The target is a prophage antirepressor-like protein from the Rhizobium/Agrobacterium group, possibly a single domain of it.

Target sequence: MKLLATRTMTIDAHDEDVPVIRLRFVMKPDGSSYFLTSDVGKFLELNNTDTNDCLEILEHWGVPFVQETVTDRGKVIGPVGLITEPDYRKLAVRAADHRASL

Its site spans strands, loops and helices. Nonpolar target residues, including M9, I11, I21, L23, F25 and F43, lie alongside charged ones such as D15, E45, E85 and R89.

The starting design is a helical minibinder of 81 residues: QNLILRLIRNWREFGSRGALYFAFDYFIKVLRRRIRRSGGKSKADKRELEKLEALRARVEERPGNIAEIMAEVEKEEEAEQ

Structure prediction before any mutation:
């Protein structure tokens, strides 16, 4: 029995207005990527301040996600929310439209 | 700092299409903020944003060709340095 391990992409453009961002994701054996919803939500500014995650808005918008236990830098964490690459792309568009409607 | 070459490096390090799309979104956000701060006057940032958005569109249209697309763009960007 083997838990999926996160990989972390860290991007720092050294910009005064856009901070460094860290995205944790897991890769399934088929090569597909699943993003941790808490990291995506932070980037898209969708996270609930109480949970530090965006699962409530994903449910409200009907964006599919799963919850799985994973390892992160050797530690078991979870369950964490995971969203597929295609659903991230849809979510990012929806978040931009939502922000524009405010 | 060539953001397109950095994006290509990230693609090769992670091999994840999803991570690639996230990196696009991040660097596009950075360039838009730089352009806004310059009052729309940074021609270099506008050109880089146009290149980045065009690259994103190519990748989205032909996700099976990402490796070929990135190799072509890398050669073009290195030739411009």
């Amino acid at each position: 029995m083997k838990l999926l391990a996160t990989r972390t992409m860290t991007i720092d453009a050294h910009d005064e207005d856009v901070p460094v961002i860290r995205l944790r994701f897991v890769m399934k054996p088929d090569g597909s990527s699943y993003f941790l919803t808490s990291d995506v939500g932070k980037f898209l500014e969708l996270n609930n301040t109480d949970t530090n995650d965006c699962l409530e808005i994903l449910e409200h918008w009907g964006v599919p996600f799963v919850q799985e236990t994973v390892t992160d830098r050797g530690k078991v964490i979870g369950p964490v929310g995971l969203i597929t690459e295609p659903d991230y792309r849809k979510l990012a568009v929806r978040a931009a439209d939502h922000r524009a409607s405010l | 700092q060539n953001l397109i070459l950095r994006l290509i490096r990230n693609w090769r390090e992670f091999g994840s299409r999803g991570a690639l799309y996230f990196a696009f979104d991040y660097f596009i956000k950075v360039l838009r903020r730089r352009i806004r701060r310059s009052g729309g006057k940074s021609k270099a940032d506008k050109r880089e944003l146009e290149k980045l958005e065009a690259l994103r569109a190519r990748v989205e249209e032909r996700p099976g060709n990402i490796a070929e697309i990135m190799a072509e763009v890398e050669k073009e960007e290195e030739a411009e340095q």

All structures and binding effects here are inferred by computation, not observed. Substitutions are made in the binder, and each mutant is compared with the parent sequence, the best design so far.

## Mutant 1: Y21H/F27M

Binder Y21 rests against target E85 and R89, and binder F27 against target I11 and A13. Is Y21H/F27M predicted to be a stronger binder?

Result: No, much weaker. H21 loses target R89, M27 loses target A13, and binder Y26 also parts from A13. The two original aromatic rings probably cover this surface better.

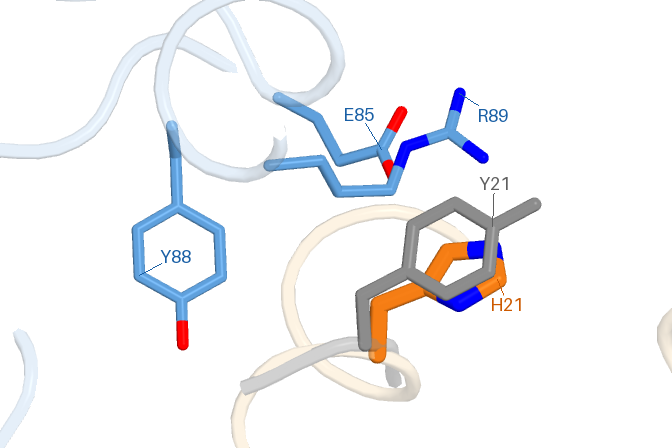
Y21H near target E85, Y88 and R89, with the old side chain gray, the new one orange and target residues blue. Each close-up shows one of several predicted models, with close polar atoms joined by dashes; the text follows the consensus of the predictions, so the two can differ.

## Mutant 2: E13M/R34Y

Binder E13 makes a backbone hydrogen bond to target R7. Binder R34 bonds to the target's A13 backbone and forms a salt bridge with D15. How would E13M/R34Y change modelled engagement?

Result: It weakens engagement. M13 only grazes target R7. Y34 hydrogen-bonds to target D15 but cannot pair with its charge, a possible cost.

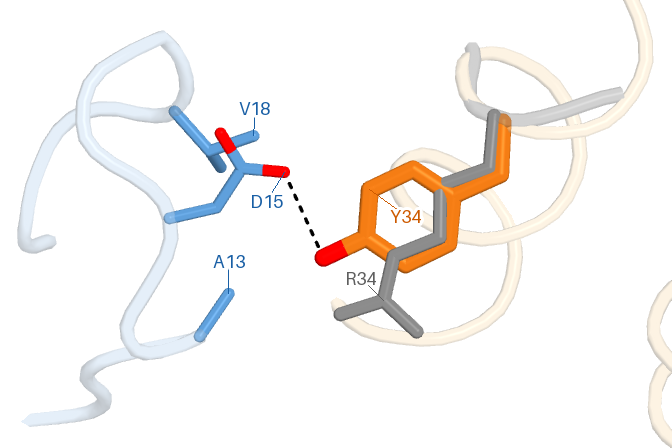
R34Y beside target A13, D15 and V18.

## Mutant 3: N10L/A23T

Binder N10 and A23 both just brush target M9 and I11. Is N10L/A23T predicted to enhance affinity, reduce it or be neutral?

Result: Affinity-enhancing, and both substitutions are carried forward. L10 packs against target M9 and I11, and T23 against I11. Better coverage of this nonpolar strand surface likely outweighs the contacts lost elsewhere.

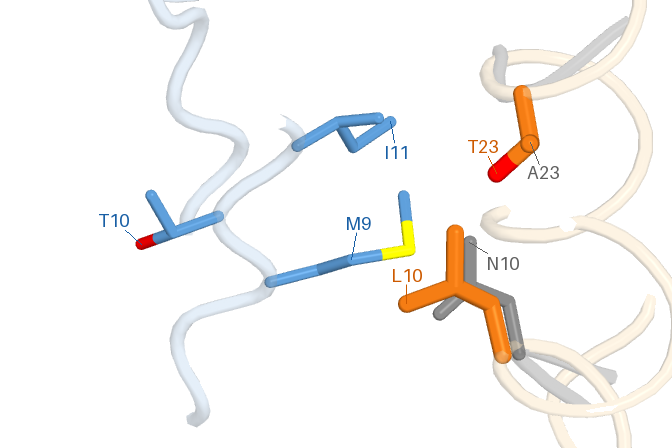
N10L/A23T beside target M9, T10 and I11.

## Mutant 4: F14W/Y26V/K29E

Binder F14 lies on target R7, T8, M9 and F25. Binder Y26 spans target I11, A13, V18, I21 and F43 and bonds to the P19 backbone, while binder K29 meets target F43 and E45. Does F14W/Y26V/K29E improve predicted binding over the parent sequence?

Result: No, binding declines. W14 keeps its packing but loses a backbone bond to target R7. V26 falls short of target A13, V18 and P19. E29 forfeits the salt bridge with target E45, whose charge it now shares. Any of these could contribute.

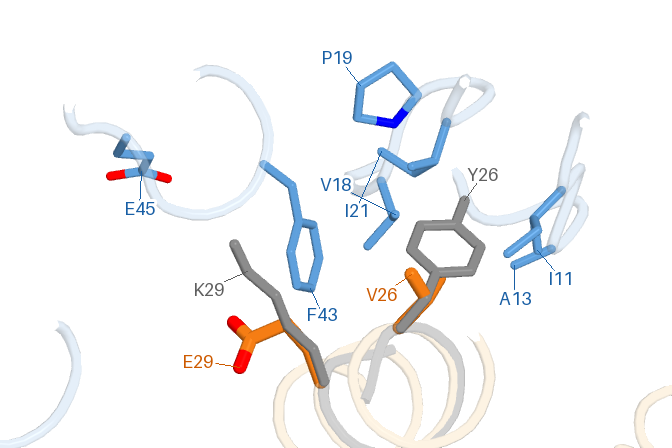
Y26V/K29E among target I11, A13, V18, P19, I21, F43 and E45.

## Mutant 5: R6W/E13R

Binder R6 hydrogen-bonds to the target's D12 backbone, and binder E13 now only skims target R7. Is R6W/E13R expected to bind more strongly?

Result: No, more weakly. R13 gains a backbone bond to target R7, but W6 hardly reaches target D12. Arginine's long, flexible hydrogen-bond donor may suit position 6 better.

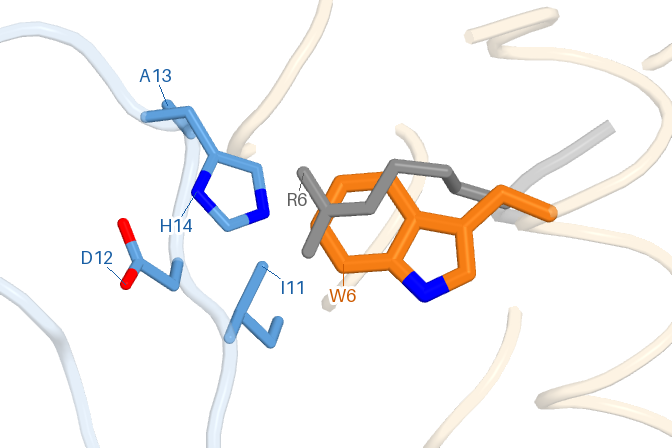
R6W near target I11, D12, A13 and H14.

## Mutant 6: F14L/Y21D

Binder F14 covers target R7, T8, M9 and F25, and binder Y21 covers target E85 and R89. What would F14L/Y21D do to predicted engagement?

Result: It weakens engagement greatly. L14 no longer packs against target R7 or T8. D21 loses target R89 and, despite a backbone bond, brings a negative charge close to target E85. Reduced packing and repulsion are both likely costs.

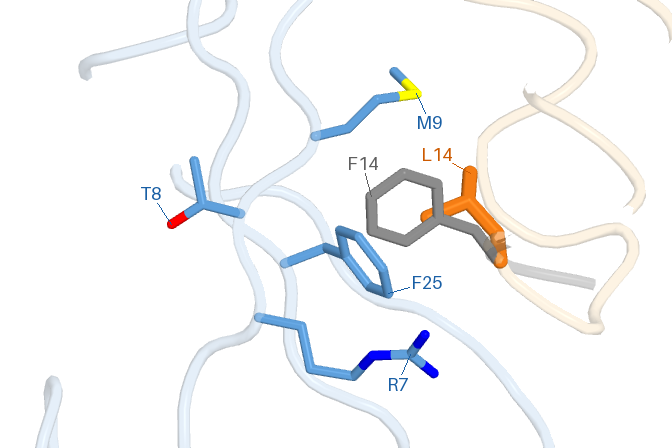
F14L against target R7, T8, M9 and F25.

## Mutant 7: A19V/Y26L/R37H

Binder A19 sits on target M9 and F25, binder Y26 reaches from target I11 and F43 to the A13–P19 loop, and binder R37 pairs with target D15 and D17. Is the expected effect of A19V/Y26L/R37H on affinity enhancing, reducing or neutral?

Result: Strongly affinity-reducing. V19 loses target F25, L26 misses the loop, and the mostly uncharged H37 makes no salt bridge. A looser hold on the loop may explain much of this.

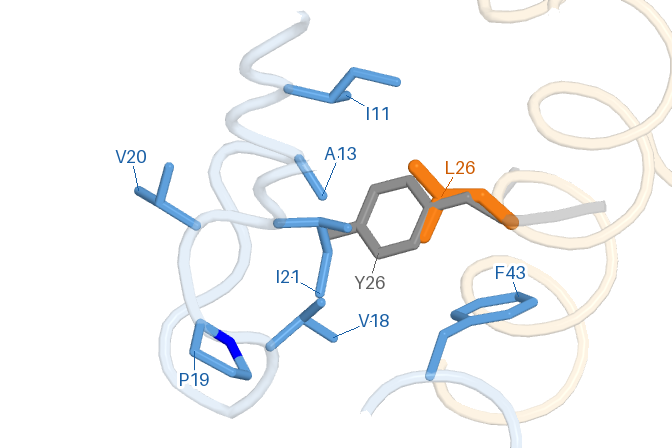
Y26L among target I11, A13, V18, P19, I21 and F43.

## Mutant 8: R6K/F14Y

Binder R6 bonds to the target's D12 backbone, while binder F14 bonds to target R7 and packs from there to F25. Compared with the parent sequence, does R6K/F14Y improve modelled binding?

Result: No, binding declines sharply. Both substitutions are conservative, yet no reliable binding arrangement emerges, so contacts cannot explain the loss.

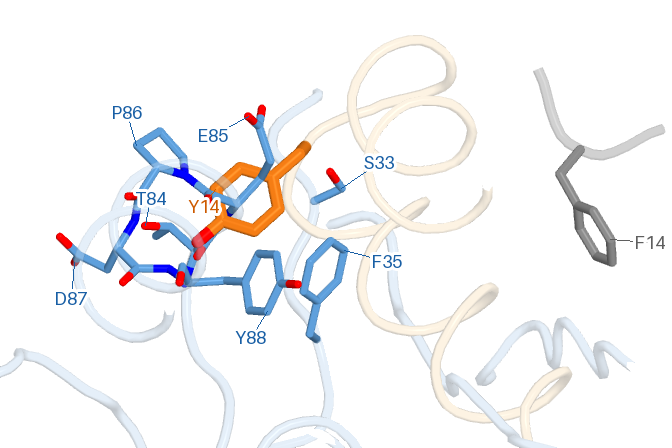
F14Y laid onto the parent's pose, with target S33, F35, E85 and Y88 among the residues drawn.

## Mutant 9: F22V/R56Y

Binder F22 contacts target I11, I21, L23, F43 and Y88. Binder R56 has no stable target partner. Is F22V/R56Y predicted to be a stronger binder?

Result: Yes, stronger, and both substitutions enter the parent sequence. V22 keeps only target L23 and Y88, and Y56 finds no lasting contact. Binder R17 gains a salt bridge with target E85, and binder Y26 a bond to the target's I11 backbone. The smaller valine may let the helix settle differently, but neither substitution is tested alone.

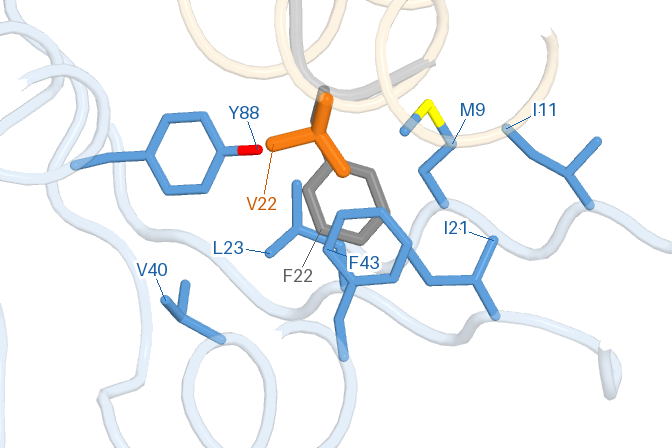
F22V among target M9, I11, I21, L23, F43 and Y88.

## Mutant 10: S16N/R36A

Binder S16 touches target F25 and hydrogen-bonds to S33. Binder R36 makes no consistent target contact. How would S16N/R36A alter computed engagement?

Result: It weakens engagement. N16 keeps target S33 but leaves F25, and binder F14 loses its backbone bond to target R7. A36 also stays clear of the target, and the contacts do not reveal which substitution is responsible.

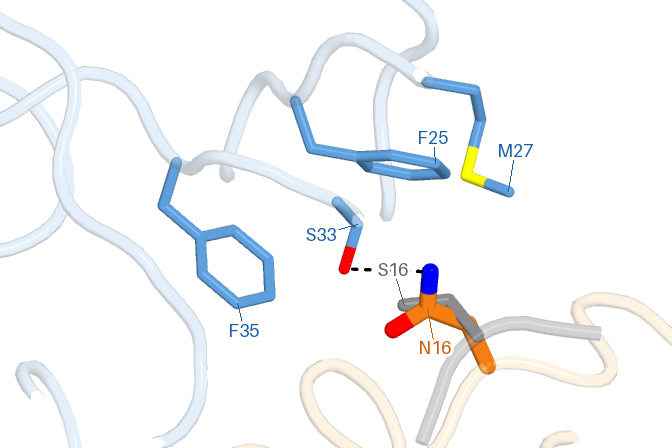
S16N near target F25, M27, S33 and F35.

## Mutant 11: S16N/Y21F

Binder S16 meets target F25 and S33, and binder Y21 lies against target E85 and R89. Is S16N/Y21F predicted to raise affinity, lower it or leave it unchanged?

Result: It lowers affinity greatly. Both new residues keep their partners, but elsewhere bonds to target R7 and I11 disappear. Tyrosine's hydroxyl may suit the charged surroundings of position 21, though the contacts do not establish this.

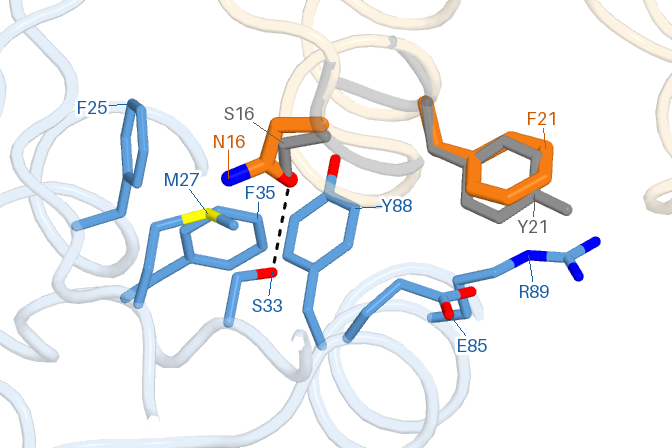
S16N/Y21F with target F25, S33, E85, Y88 and R89.

## Mutant 12: L10R/A19E

Binder L10 packs against target M9 and I11, and binder A19 against M9. Does L10R/A19E improve predicted binding over the parent sequence?

Result: No, binding declines. R10 trades its packing for a bond to the target's T10 backbone. E19 still touches target M9, but the binder's backbone bonds to target R7 are lost. Charged groups probably suit this nonpolar patch poorly.

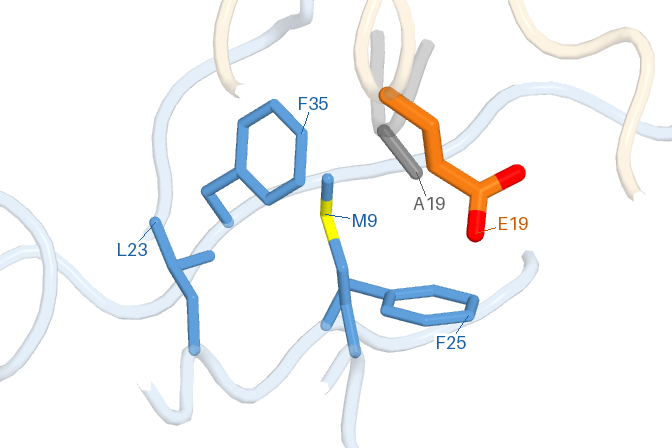
A19E beside target M9, L23, F25 and F35.

## Mutant 13: R6F/V22A/R37A

Binder R6 bonds to the target's D12 backbone, binder V22 touches target L23 and Y88, and binder R37 pairs with target D15, E16 and D17. Is R6F/V22A/R37A expected to bind more strongly?

Result: No, far more weakly, with no dependable pose to inspect. Removing both arginines while shrinking a central nonpolar side chain may take away too much at once.

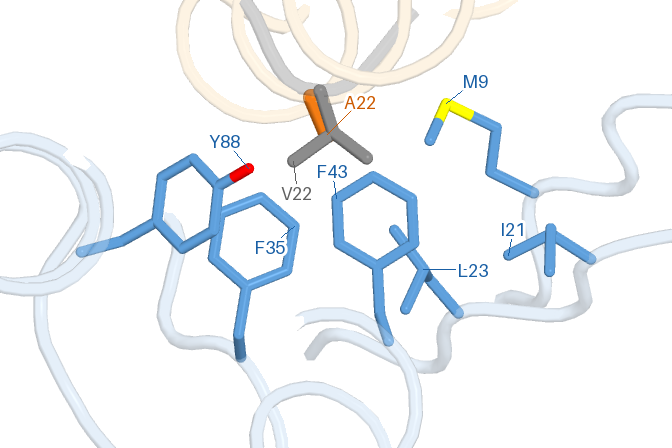
V22A among target M9, I21, L23, F43 and Y88.

## Mutant 14: S16R/Y26R

Binder S16 contacts target F25 and S33. Binder Y26 fills the pocket around target I21 and bonds to the I11, A13 and P19 backbones. How would S16R/Y26R change modelled engagement?

Result: It weakens engagement greatly. R16 leaves its partners for the target's G31 backbone. R26 keeps some packing and the bond to target P19, but loses A13 and V18. A charged chain is likely a poor replacement for a ring in this nonpolar pocket.

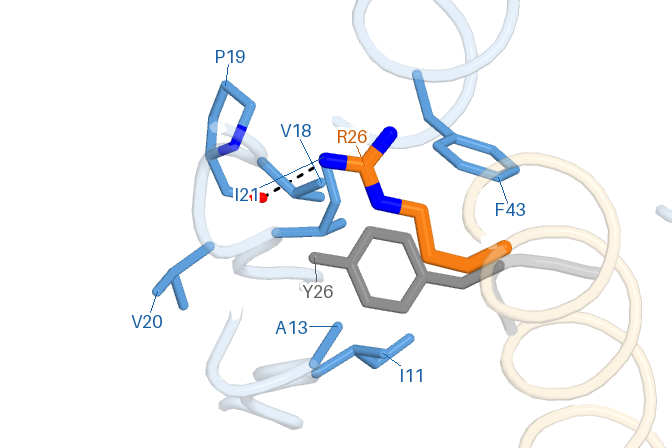
Y26R among target I11, A13, V18, P19, I21 and F43.

## Mutant 15: A19S/R34S

Binder A19 rests on target M9, and binder R34 now only brushes target A13 and D15. Is A19S/R34S predicted to be affinity-enhancing, affinity-reducing or neutral?

Result: Strongly affinity-reducing, and the pose is too uncertain to assign contacts. Serine is more polar than alanine and favors helices less than either original residue, which may matter.

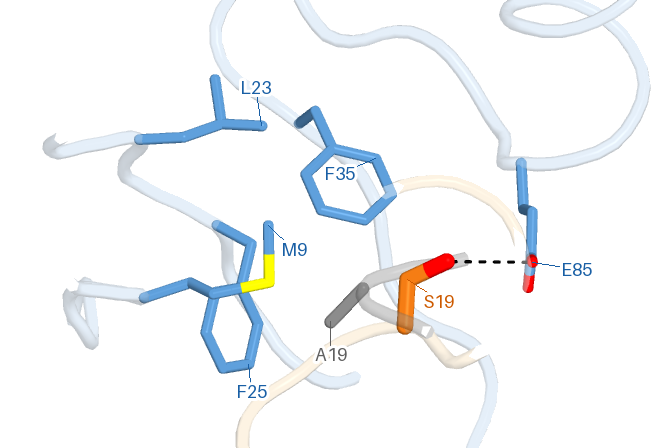
A19S near target M9, L23, F25, F35 and E85.

## Mutant 16: R17K/F27Y/R62Q

Binder R17 forms a salt bridge with target E85, binder F27 touches target I11, and binder R62 has no regular target partner. Compared with the parent sequence, does R17K/F27Y/R62Q improve computed binding?

Result: No, binding declines sharply. K17 scarcely reaches target E85, and Q62 stays unengaged. Y27 adds target A13 and a bond to the D12 backbone, but binder Y26 loses its bonds to target I11 and A13. The neighboring tyrosines may compete for this stretch of backbone.

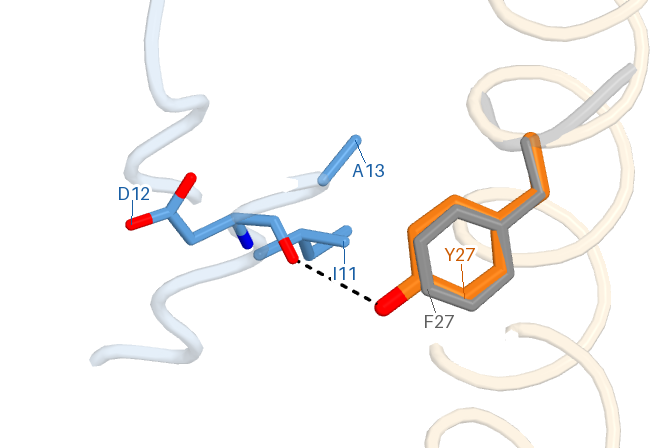
F27Y beside target I11, D12 and A13.

## Mutant 17: L7A/S16N/I28K

Binder L7 and I28 have no stable target contacts, while binder S16 meets target F25 and S33. Is L7A/S16N/I28K predicted to be a stronger binder?

Result: Yes, stronger, and all three are kept. N16 holds both partners, and binder G18 gains a backbone bond to target E85. A7 and K28 do not engage the target. Since S16N also appears in two poorer mutants, the gain may arise indirectly from the other substitutions. The contacts do not settle it.

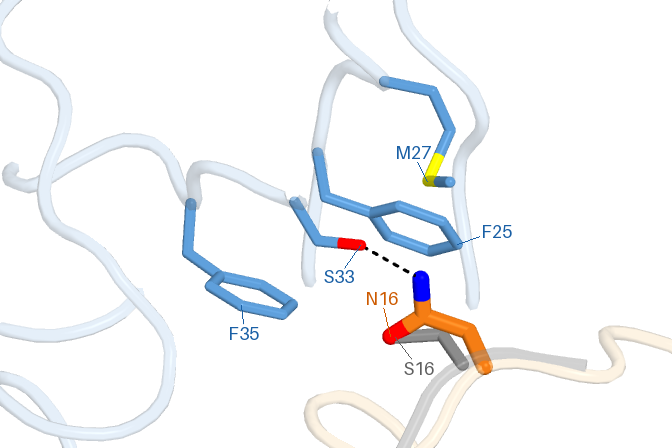
S16N near target F25, M27, S33 and F35.

## The final design

Mutant 17 is the best overall and is predicted to bind far better than the start. It carries L7A/N10L/S16N/F22V/A23T/I28K/R56Y. In its confidently modelled interface, binder Y56 and E60 also engage target R89.

Final sequence: QNLILRAIRLWREFGNRGALYVTFDYFKKVLRRRIRRSGGKSKADKRELEKLEALYARVEERPGNIAEIMAEVEKEEEAEQ

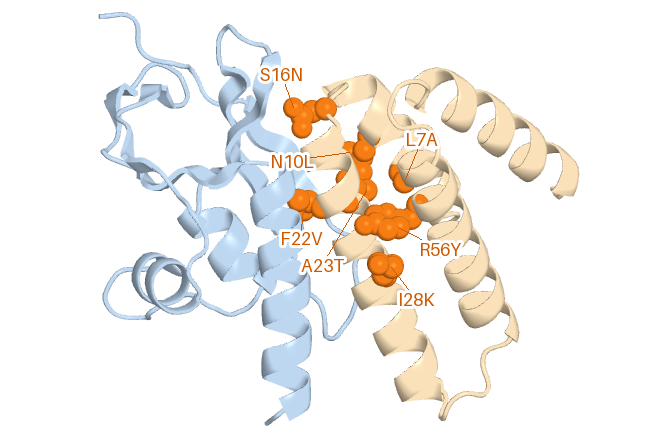
The final complex, with the target pale blue, the binder pale orange and side chains that differ from the start as orange spheres.

## What this target wants from a binder

Every mutant combines substitutions, so single-position preferences are inferences. The predictions favor uncharged packing over the target's strands: binder L10 and T23 by target I11, F14 across target R7 to F25, a small A19 on target M9, and a compact V22 against target L23 and Y88. They favor tyrosine at binder position 26, which joins nonpolar packing to backbone hydrogen bonds, supported by F27, and tyrosine at 21, across target E85 and R89.

Around the edge, they favor binder R6 at the target's D12 backbone, a small polar residue at 16 for target S33, and positive charges facing acids: binder R17 for target E85, K29 for E45, and R34 and R37 for the D15–D17 loop.

They argue against charges at binder positions 10, 19 and 26, acids facing target E45 or E85, and shorter side chains at 26. Even conservative swaps at 6, 14, 17, 21 and 27 occur only in mutants with much weaker predicted binding.